# Nanobody mutations against dephospho-CoA kinase

The target was dephospho-CoA kinase from Aquificaceae, possibly a single domain of the protein. The site was a helical surface bearing both nonpolar and charged side chains, and the binder was a 124-residue nanobody (VHH).

Target sequence: MQYDWKKYEDKLKALREFLEKADALSPEVEAKLYLPGEEGAEKDAKVPYILLCYYTKENVCHKRKIELFEYYLQEDLKDLISKITSMAEEFAMEIEHSEYGGG

Starting nanobody: QVQLVESGGGLVQPGGSLRLSCAASGFTLDNYLMGWFRQDPGKEREFVAALIVVIDLPAYADSVKGRFTISRDNAKNTLYLQMNNPKPEDTAVYYCARSRHYLDLSAPGQYDYWGQGTQVTVSS

The predicted pose of the binder on its target:
Amino acid sequence: MQYDWKKYEDKLKALREFLEKADALSPEVEAKLYLPGEEGAEKDAKVPYILLCYYTKENVCHKRKIELFEYYLQEDLKDLISKITSMAEEFAMEIEHSEYGGG
Amino acid sequence: QVQLVESGGGLVQPGGSLRLSCAASGFTLDNYLMGWFRQDPGKEREFVAALIVVIDLPAYADSVKGRFTISRDNAKNTLYLQMNNPKPEDTAVYYCARSRHYLDLSAPGQYDYWGQGTQVTVSS
């Protein structure tokens, strides 16, 4: 759902700085924030999003997109960081089960 | 070798101030969640404050919000807790702690290294 994400610019800048730490979420999951219209962002992006990348043993990156709908940006930044961390851990566990289970 | 050493505890009067220090060695503060906890004898450790150091983002227990301030000095690799307007119920042993995880900043179980503690006593 589209909204005026630019009113959350300070929170988005802090979130980007946090995510740019190499092991901010985990050693195996990298995360990058994209803003609509930004170079490298999906051309049809309507809201900011985080792209998670889980690296397997073969250096294949399994990707998951987390769209930052307005309710995420209305939360306290520490709570948002906790939620993103949880989502990254769930994502890693899903990939690990797929790699081991052959599913 | 990871070590956390608290100092600055002591006797303080209500309405006064006290600053606790936590000197860290064996790691750089910037990469971690750092926390302050406190404990009365016979009770579990209580969350006081935490800092997501890389973005200088603090969190506080409701009981200390507005009175205590968590901060750091990167040059000294030291975490601080400024205790303004302390109350008798703030009397406790205060512990500094480190965590790699950001899931629950207030949960003692999220922290992997702890200092030995420093006693703060708030008298009337």

Residues are numbered sequentially along each chain, not by an antibody scheme. All structures and binding effects here are computed predictions, not experimental findings.

At the start, the nanobody's CDR2 lay across target E17, F18, K21, L77, K78 and I81, while CDR3 shared part of that surface and extended to target S82 and S86. Each mutant was made from, and compared with, the best design so far, called the reference. All mutations were in the nanobody.

## Y102R and L103F

With Y102R and L103F introduced, binding was expected to decrease sharply relative to the reference. In CDR3, Y102 had rested against target F18 and I81, while L103 touched target S86 and made a backbone hydrogen bond to S82. The mutant could not be placed reliably on the target. A charge beside nonpolar residues or a bulkier ring at 103 could each have been responsible.

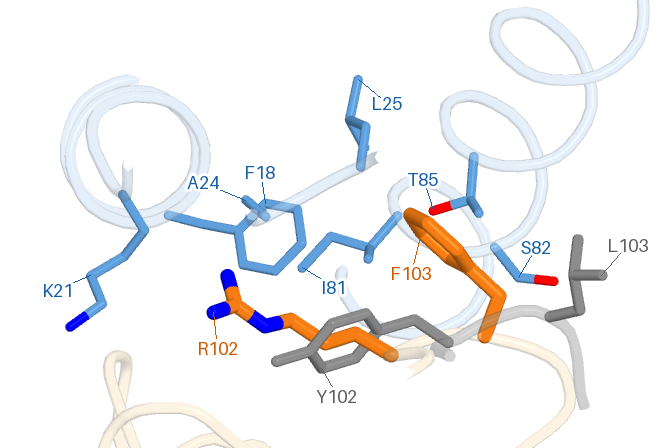
Y102R and L103F overlaid on the reference pose near target F18, I81, S82 and T85, with old side chains gray, new ones orange and target residues blue. These views use one predicted model apiece and draw its polar contacts as dashes; the discussion ignores those that don't recur across predictions.

## D30E and I55L

D30E with I55L gave a worse predicted binder. In CDR1, D30 had only grazed target K21, and the longer E30 formed a salt bridge with it. In CDR2, L55 kept the isoleucine's contacts with target E17 and F18 and added A14. These apparent gains did not explain the decline.

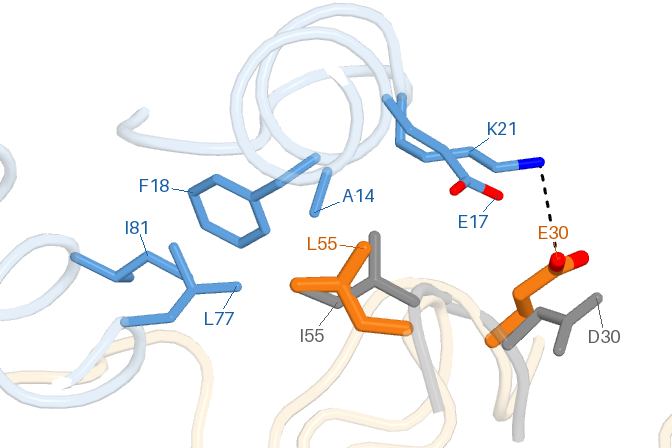
I55L and D30E with target A14, E17, F18 and K21.

## I52F and Y102Q

For I52F with Y102Q, the predicted binding verdict was much worse. I52 in CDR2 and Y102 had both leaned on target F18 and I81, and no dependable complex emerged without them. Phenylalanine may have crowded this nonpolar patch, or polar glutamine may have covered it poorly.

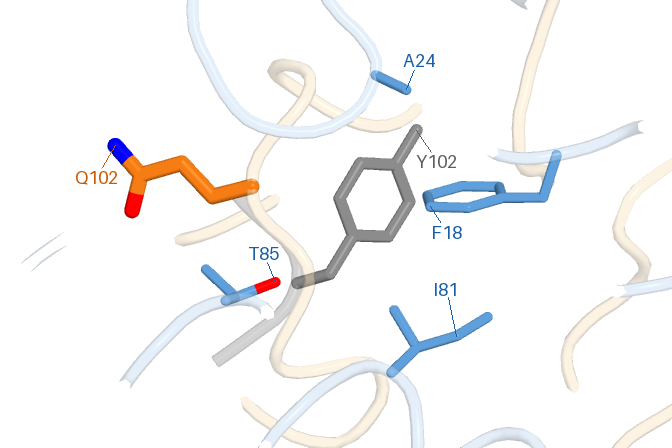
Y102Q with target F18, A24, I81 and T85.

## I55V

Carrying I55V, the modelled complex appeared far less stable than the reference. I55 had contacted target E17 and F18, but with valine the nanobody's position became uncertain. Valine keeps the branched shape and is just one carbon smaller, so the starting interface may have had little tolerance for lost packing.

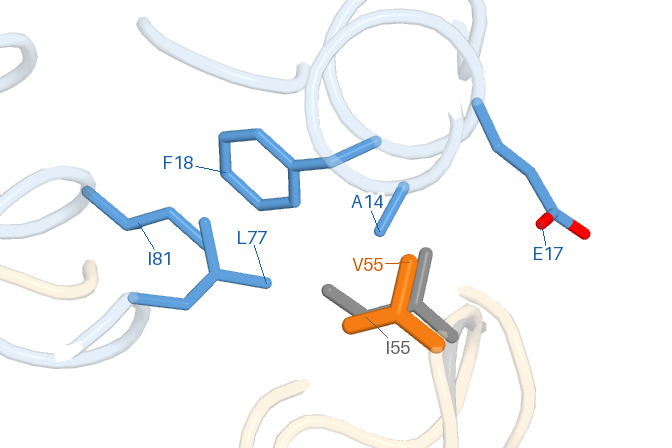
I55V with target A14, E17 and F18.

## L57D

The sequence containing L57D was predicted to bind much more loosely. L57 in CDR2 had lain against target L77 and K78, and the mutant had no trustworthy binding mode. Although aspartate might pair with a lysine, it probably could not replace leucine's nonpolar contact with L77 and the hydrocarbon stem of K78.

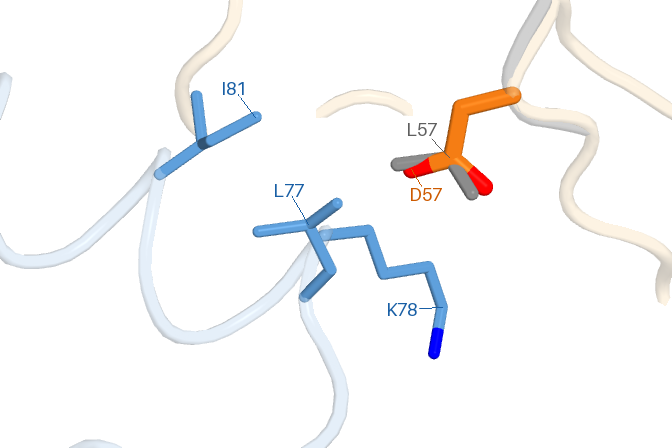
L57D overlaid on the reference pose beside target L77, K78 and I81.

## Y102V

With Y102V in place, predicted binding fell steeply. The tyrosine's contacts with target F18 and I81 gave way to an unresolved interface. Valine is nonpolar but short and ringless, which suggested that hydrophobicity alone was not enough here.

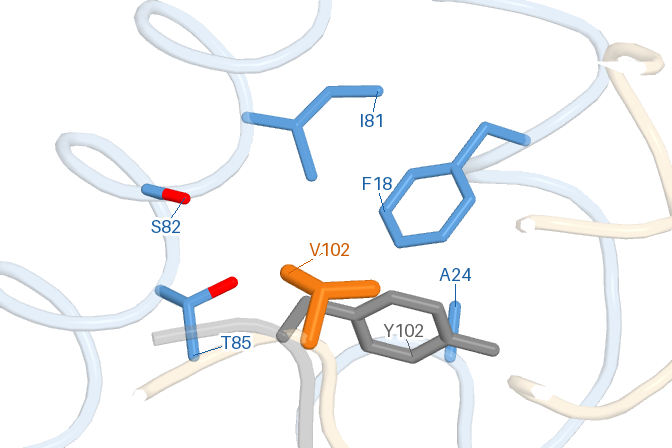
Y102V with target F18, I81 and T85.

## A59D and L103S

Once A59D and L103S were made, binding was expected to increase. In CDR2, D59 kept the alanine's contact with target K78 and added a salt bridge to it. S103 lay against target T85, giving up the leucine's contact with S86 and backbone hydrogen bond to S82. Nearby, nanobody Y102 traded target I81 for T85.

An acid beside a lysine and a small polar residue beside serines and a threonine were both plausible matches, but neither was tested alone. This mutant became the reference.

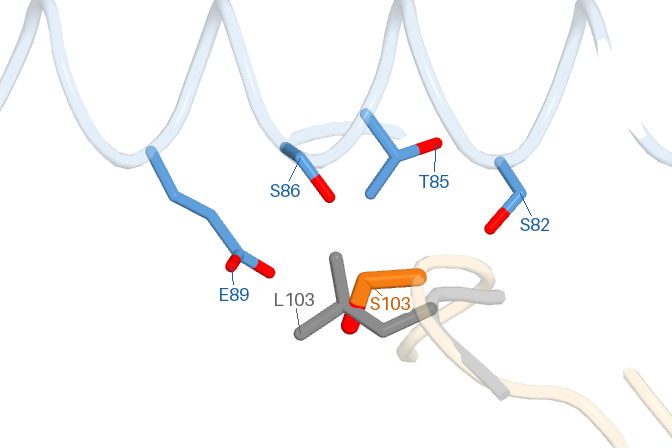
L103S with target S82, T85, S86 and E89.

## L57W and D59Q

L57W with D59Q made a far worse predicted binder. L57 had contacted target L77 and K78, and D59 had paired with K78, but the mutant yielded no credible arrangement. Tryptophan may have been too bulky, and neutral glutamine could not form the salt bridge.

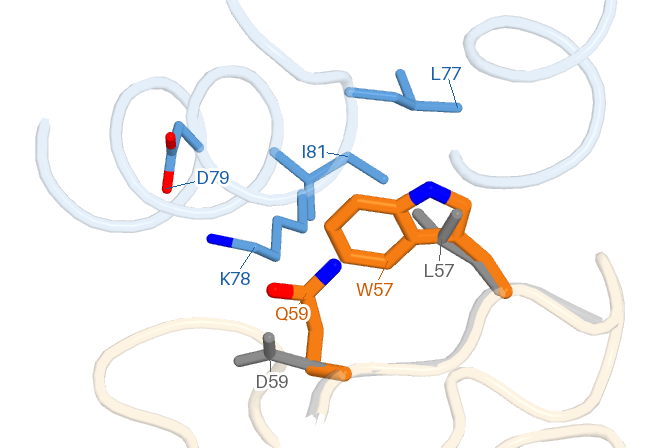
L57W and D59Q overlaid on the reference pose near target L77, K78 and I81.

## L57K

For L57K, the computed verdict on binding was greatly worsened. The leucine's fit against target L77 and K78 was lost, with no clear alternative. Lysine put a positive charge near K78, but since aspartate had also fared badly, losing the compact nonpolar side chain was the likelier common cause.

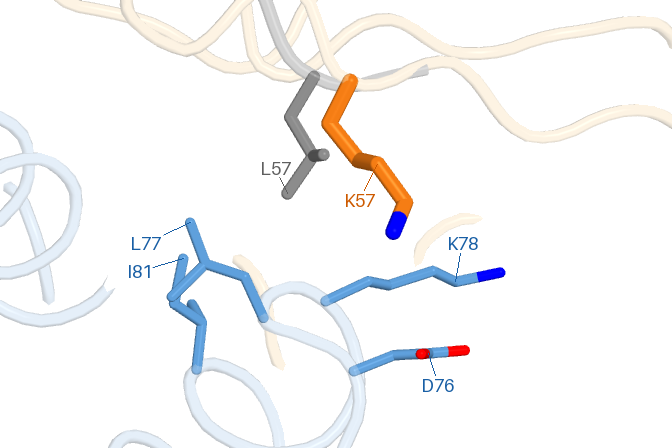
L57K with target L77, K78 and I81.

## L57S and R100W

Carrying L57S and R100W, the complex was predicted to be much less stable. L57 had sat against target L77 and K78, whereas R100 in CDR3 had merely brushed target A24. The mutant's placement was unreliable. A small polar serine fitted the pattern of losses at 57, though the tryptophan could also have contributed.

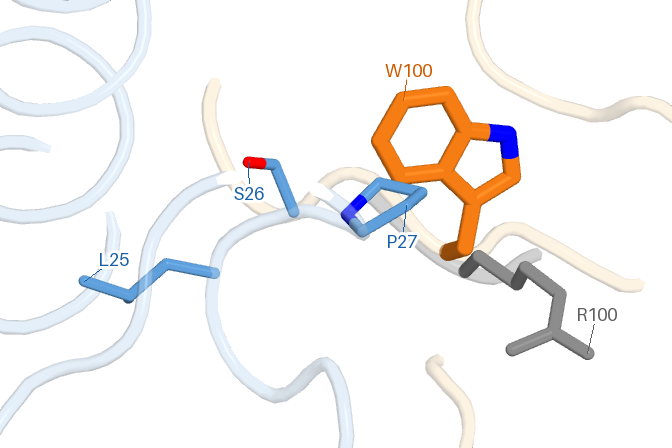
R100W with target L25, S26 and P27.

## L57K and S103Q

The sequence containing L57K and S103Q bound far more loosely in the model. It replaced the leucine against target L77 and K78 and the serine against target T85, and no well-defined interface remained. L57K had done the same alone, so little could be learned about glutamine at 103.

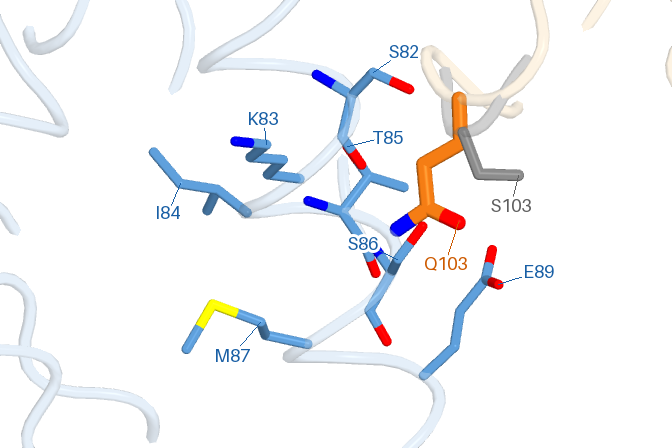
S103Q overlaid on the reference pose near target S82, T85, S86 and E89.

## S103A

With S103A in place, predicted binding stayed about level. S103 had rested on target T85, while alanine made only glancing contact with target S82, T85, S86 and E89. Elsewhere in CDR3, H101 gained a hydrogen bond to target E89 and Y102 regained target I81. The serine hydroxyl therefore seemed dispensable in this background, but the reference kept S103.

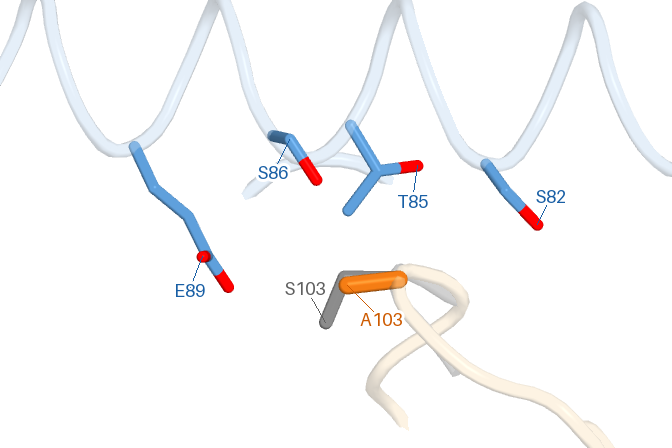
S103A with target S82, T85, S86 and E89.

## N31L and Y102S

With N31L and Y102S together, binding was expected to drop heavily. N31 in CDR1 had been in marginal contact with target K21 and A22, while Y102 had covered target F18, A24 and T85. No convincing complex was obtained. Losing the large ring was the likelier cause, although the mutations were not separated.

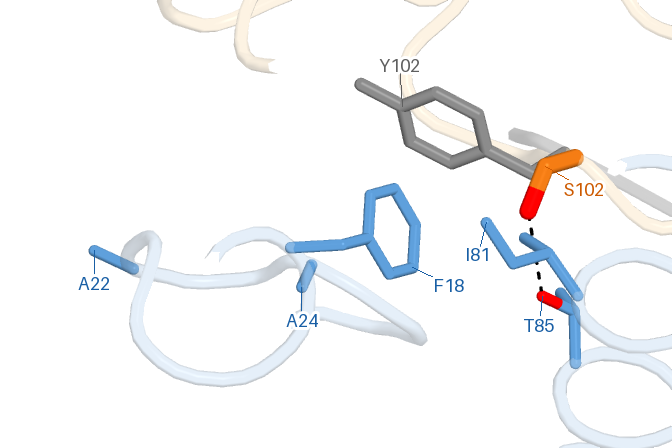
Y102S with target F18, A24 and T85.

## L105M

L105M gave a better predicted binder. L105 in CDR3 had touched target K78 in the starting design but had no consistent contact in the reference. Methionine reached K78 again, perhaps because its longer, flexible chain could follow the lysine's stem.

Nanobody N31 also gained a backbone-to-backbone hydrogen bond with target D23, H101 bonded to target E89 and Y102 recovered target I81, while S103 left target T85. The benefit may thus have been spread over the interface. M105 was carried forward.

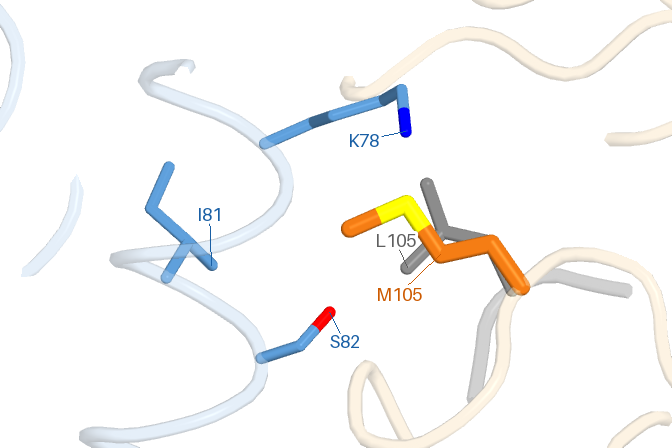
L105M with target K78, I81 and S82.

## I55V and H101S

For I55V with H101S, the predicted binding verdict was an improvement. V55 kept the contacts with target E17 and F18, and the smaller S101 kept the hydrogen bond to target E89. S103 gained contact with target T85 and a backbone hydrogen bond to S82. Meanwhile N31 lost its hydrogen bond and R100 its salt bridge to target D23, and Y102 left target A24.

The smaller residue at 101 may have let CDR3 settle toward target S82 and T85. I55V alone had been very damaging in the starting design, so its effect apparently depended on the surrounding sequence. Both mutations entered the reference.

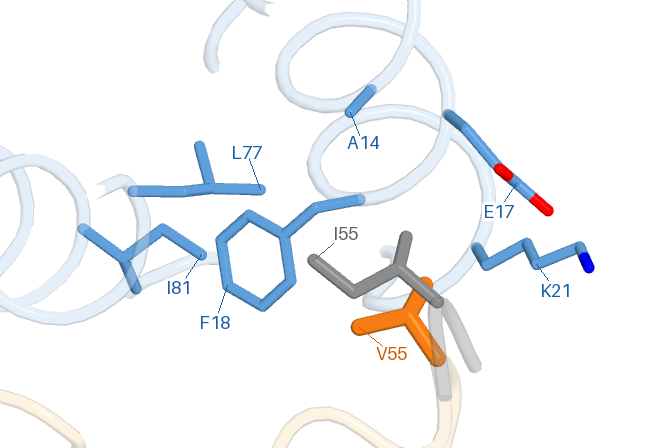
I55V with target E17, F18 and K21.

## S101A and Y102F

Carrying S101A and Y102F, the modelled complex looked far less stable. Each mutation removed a hydroxyl. A101 lost the hydrogen bond to target E89 and only skimmed it and A24. F102 kept target F18, I81 and T85 and added A24, but lost the backbone hydrogen bond to S82. Nanobody D59 also lost its salt bridge to target K78. The missing polar links probably mattered, but neither mutation could be singled out.

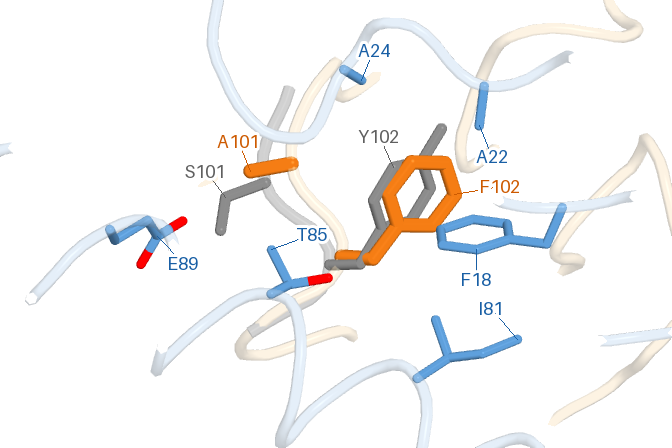
Y102F and S101A with target F18, I81, T85 and E89.

## I52M and D59L

The sequence containing I52M and D59L was computed to bind much more loosely. M52 kept the isoleucine's contact with target I81 but exchanged F18 for K78. L59 still touched target K78 but could not form a salt bridge. A new contact between nanobody M105 and target S82 evidently did not compensate. Either the reduced cover on F18 or the lost charge pair could have been decisive.

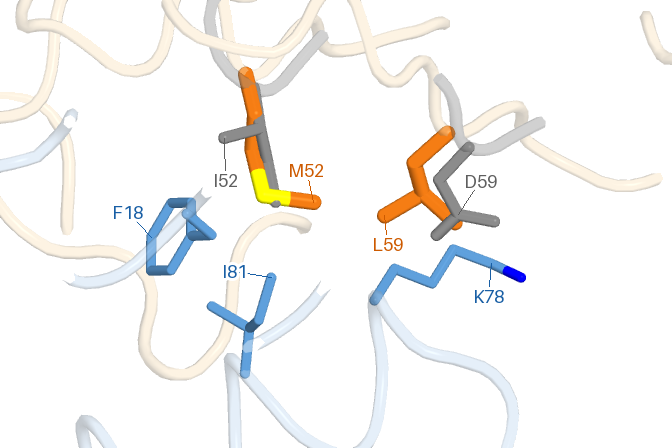
I52M and D59L with target F18, K78 and I81.

## Y102L

With Y102L in place, predicted binding fell a long way. Like tyrosine, leucine contacted target F18, I81 and T85 and made the backbone hydrogen bond to S82, so the contacts did not account for the loss. The flat phenol ring may have fitted the surface better than an aliphatic side chain.

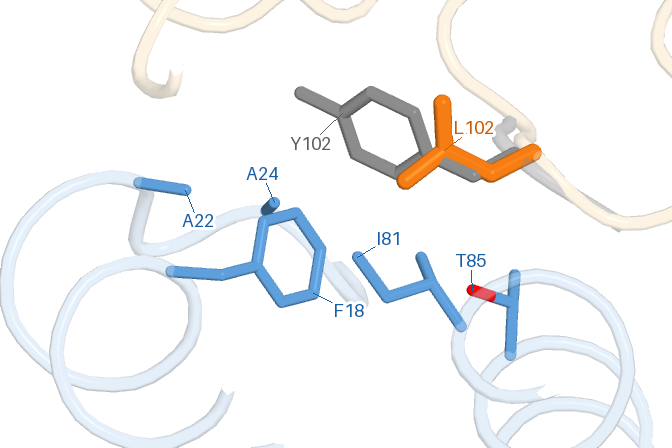
Y102L with target F18, I81 and T85.

## V54I and Y102D

After V54I and Y102D, binding was expected to decrease greatly. V54 in CDR2 had contacted target F18 and K21, while Y102 had spanned target F18, I81 and T85 and bonded to S82 through its backbone. The mutant could not be positioned with any certainty. A short acid on a largely nonpolar patch was the likelier problem, leaving the effect of isoleucine unknown.

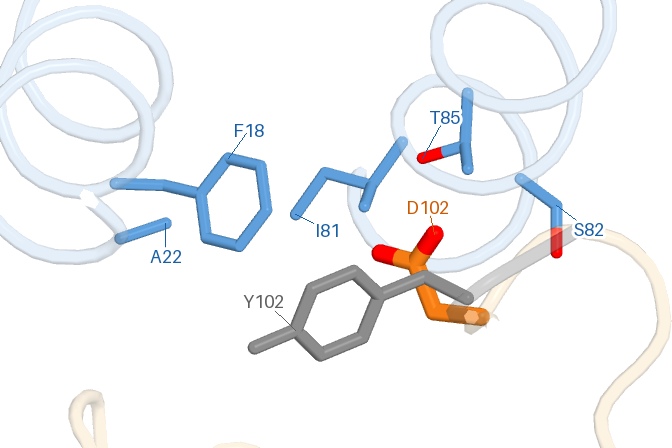
Y102D overlaid on the reference pose near target F18, I81, S82 and T85.

## The final design

The best design carried I55V, A59D, H101S, L103S and L105M. It was predicted to bind far better than the starting nanobody, and its interface was modelled with confidence.

Final sequence: QVQLVESGGGLVQPGGSLRLSCAASGFTLDNYLMGWFRQDPGKEREFVAALIVVVDLPDYADSVKGRFTISRDNAKNTLYLQMNNPKPEDTAVYYCARSRSYSDMSAPGQYDYWGQGTQVTVSS

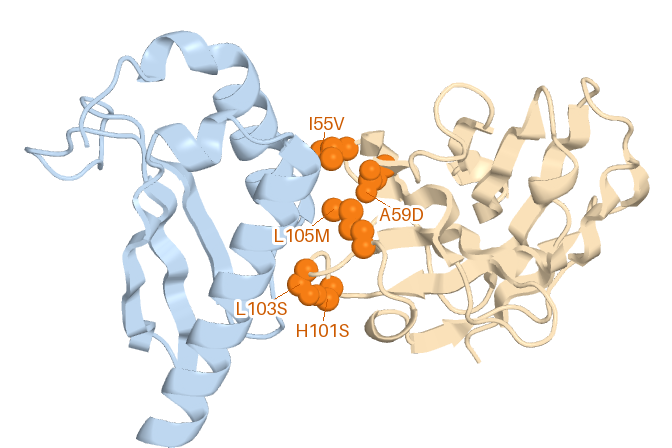
The final complex, with the target pale blue, the nanobody pale orange and side chains that differ from the start shown as orange spheres.

## What the target wants from a binder

The predictions favored nonpolar cover for target F18, I81 and L77, supplied by nanobody I52, V54, V55, L57 and Y102. Tyrosine at 102 and leucine at 57 had the strongest support, since every mutant replacing either was predicted to be far worse. Isoleucine was preferred at 52, though it was only changed alongside other residues.

Target K78 was best met by an acid at nanobody position 59, with L57 and M105 providing nonpolar contact. On the polar side of the site, the predictions favored small CDR3 residues. S101 and S103 both hydrogen-bonded to target E89, and S103 also touched T85 and S86. The backbones of Y102 and S103 bonded to target S82.

The predictions argued against charge at 57, smaller or non-aromatic residues at 102, and combinations that removed the links to target K78 or E89. They also cautioned against assuming that an added salt bridge would help, or that a conservative change such as I55V would behave alike in every background.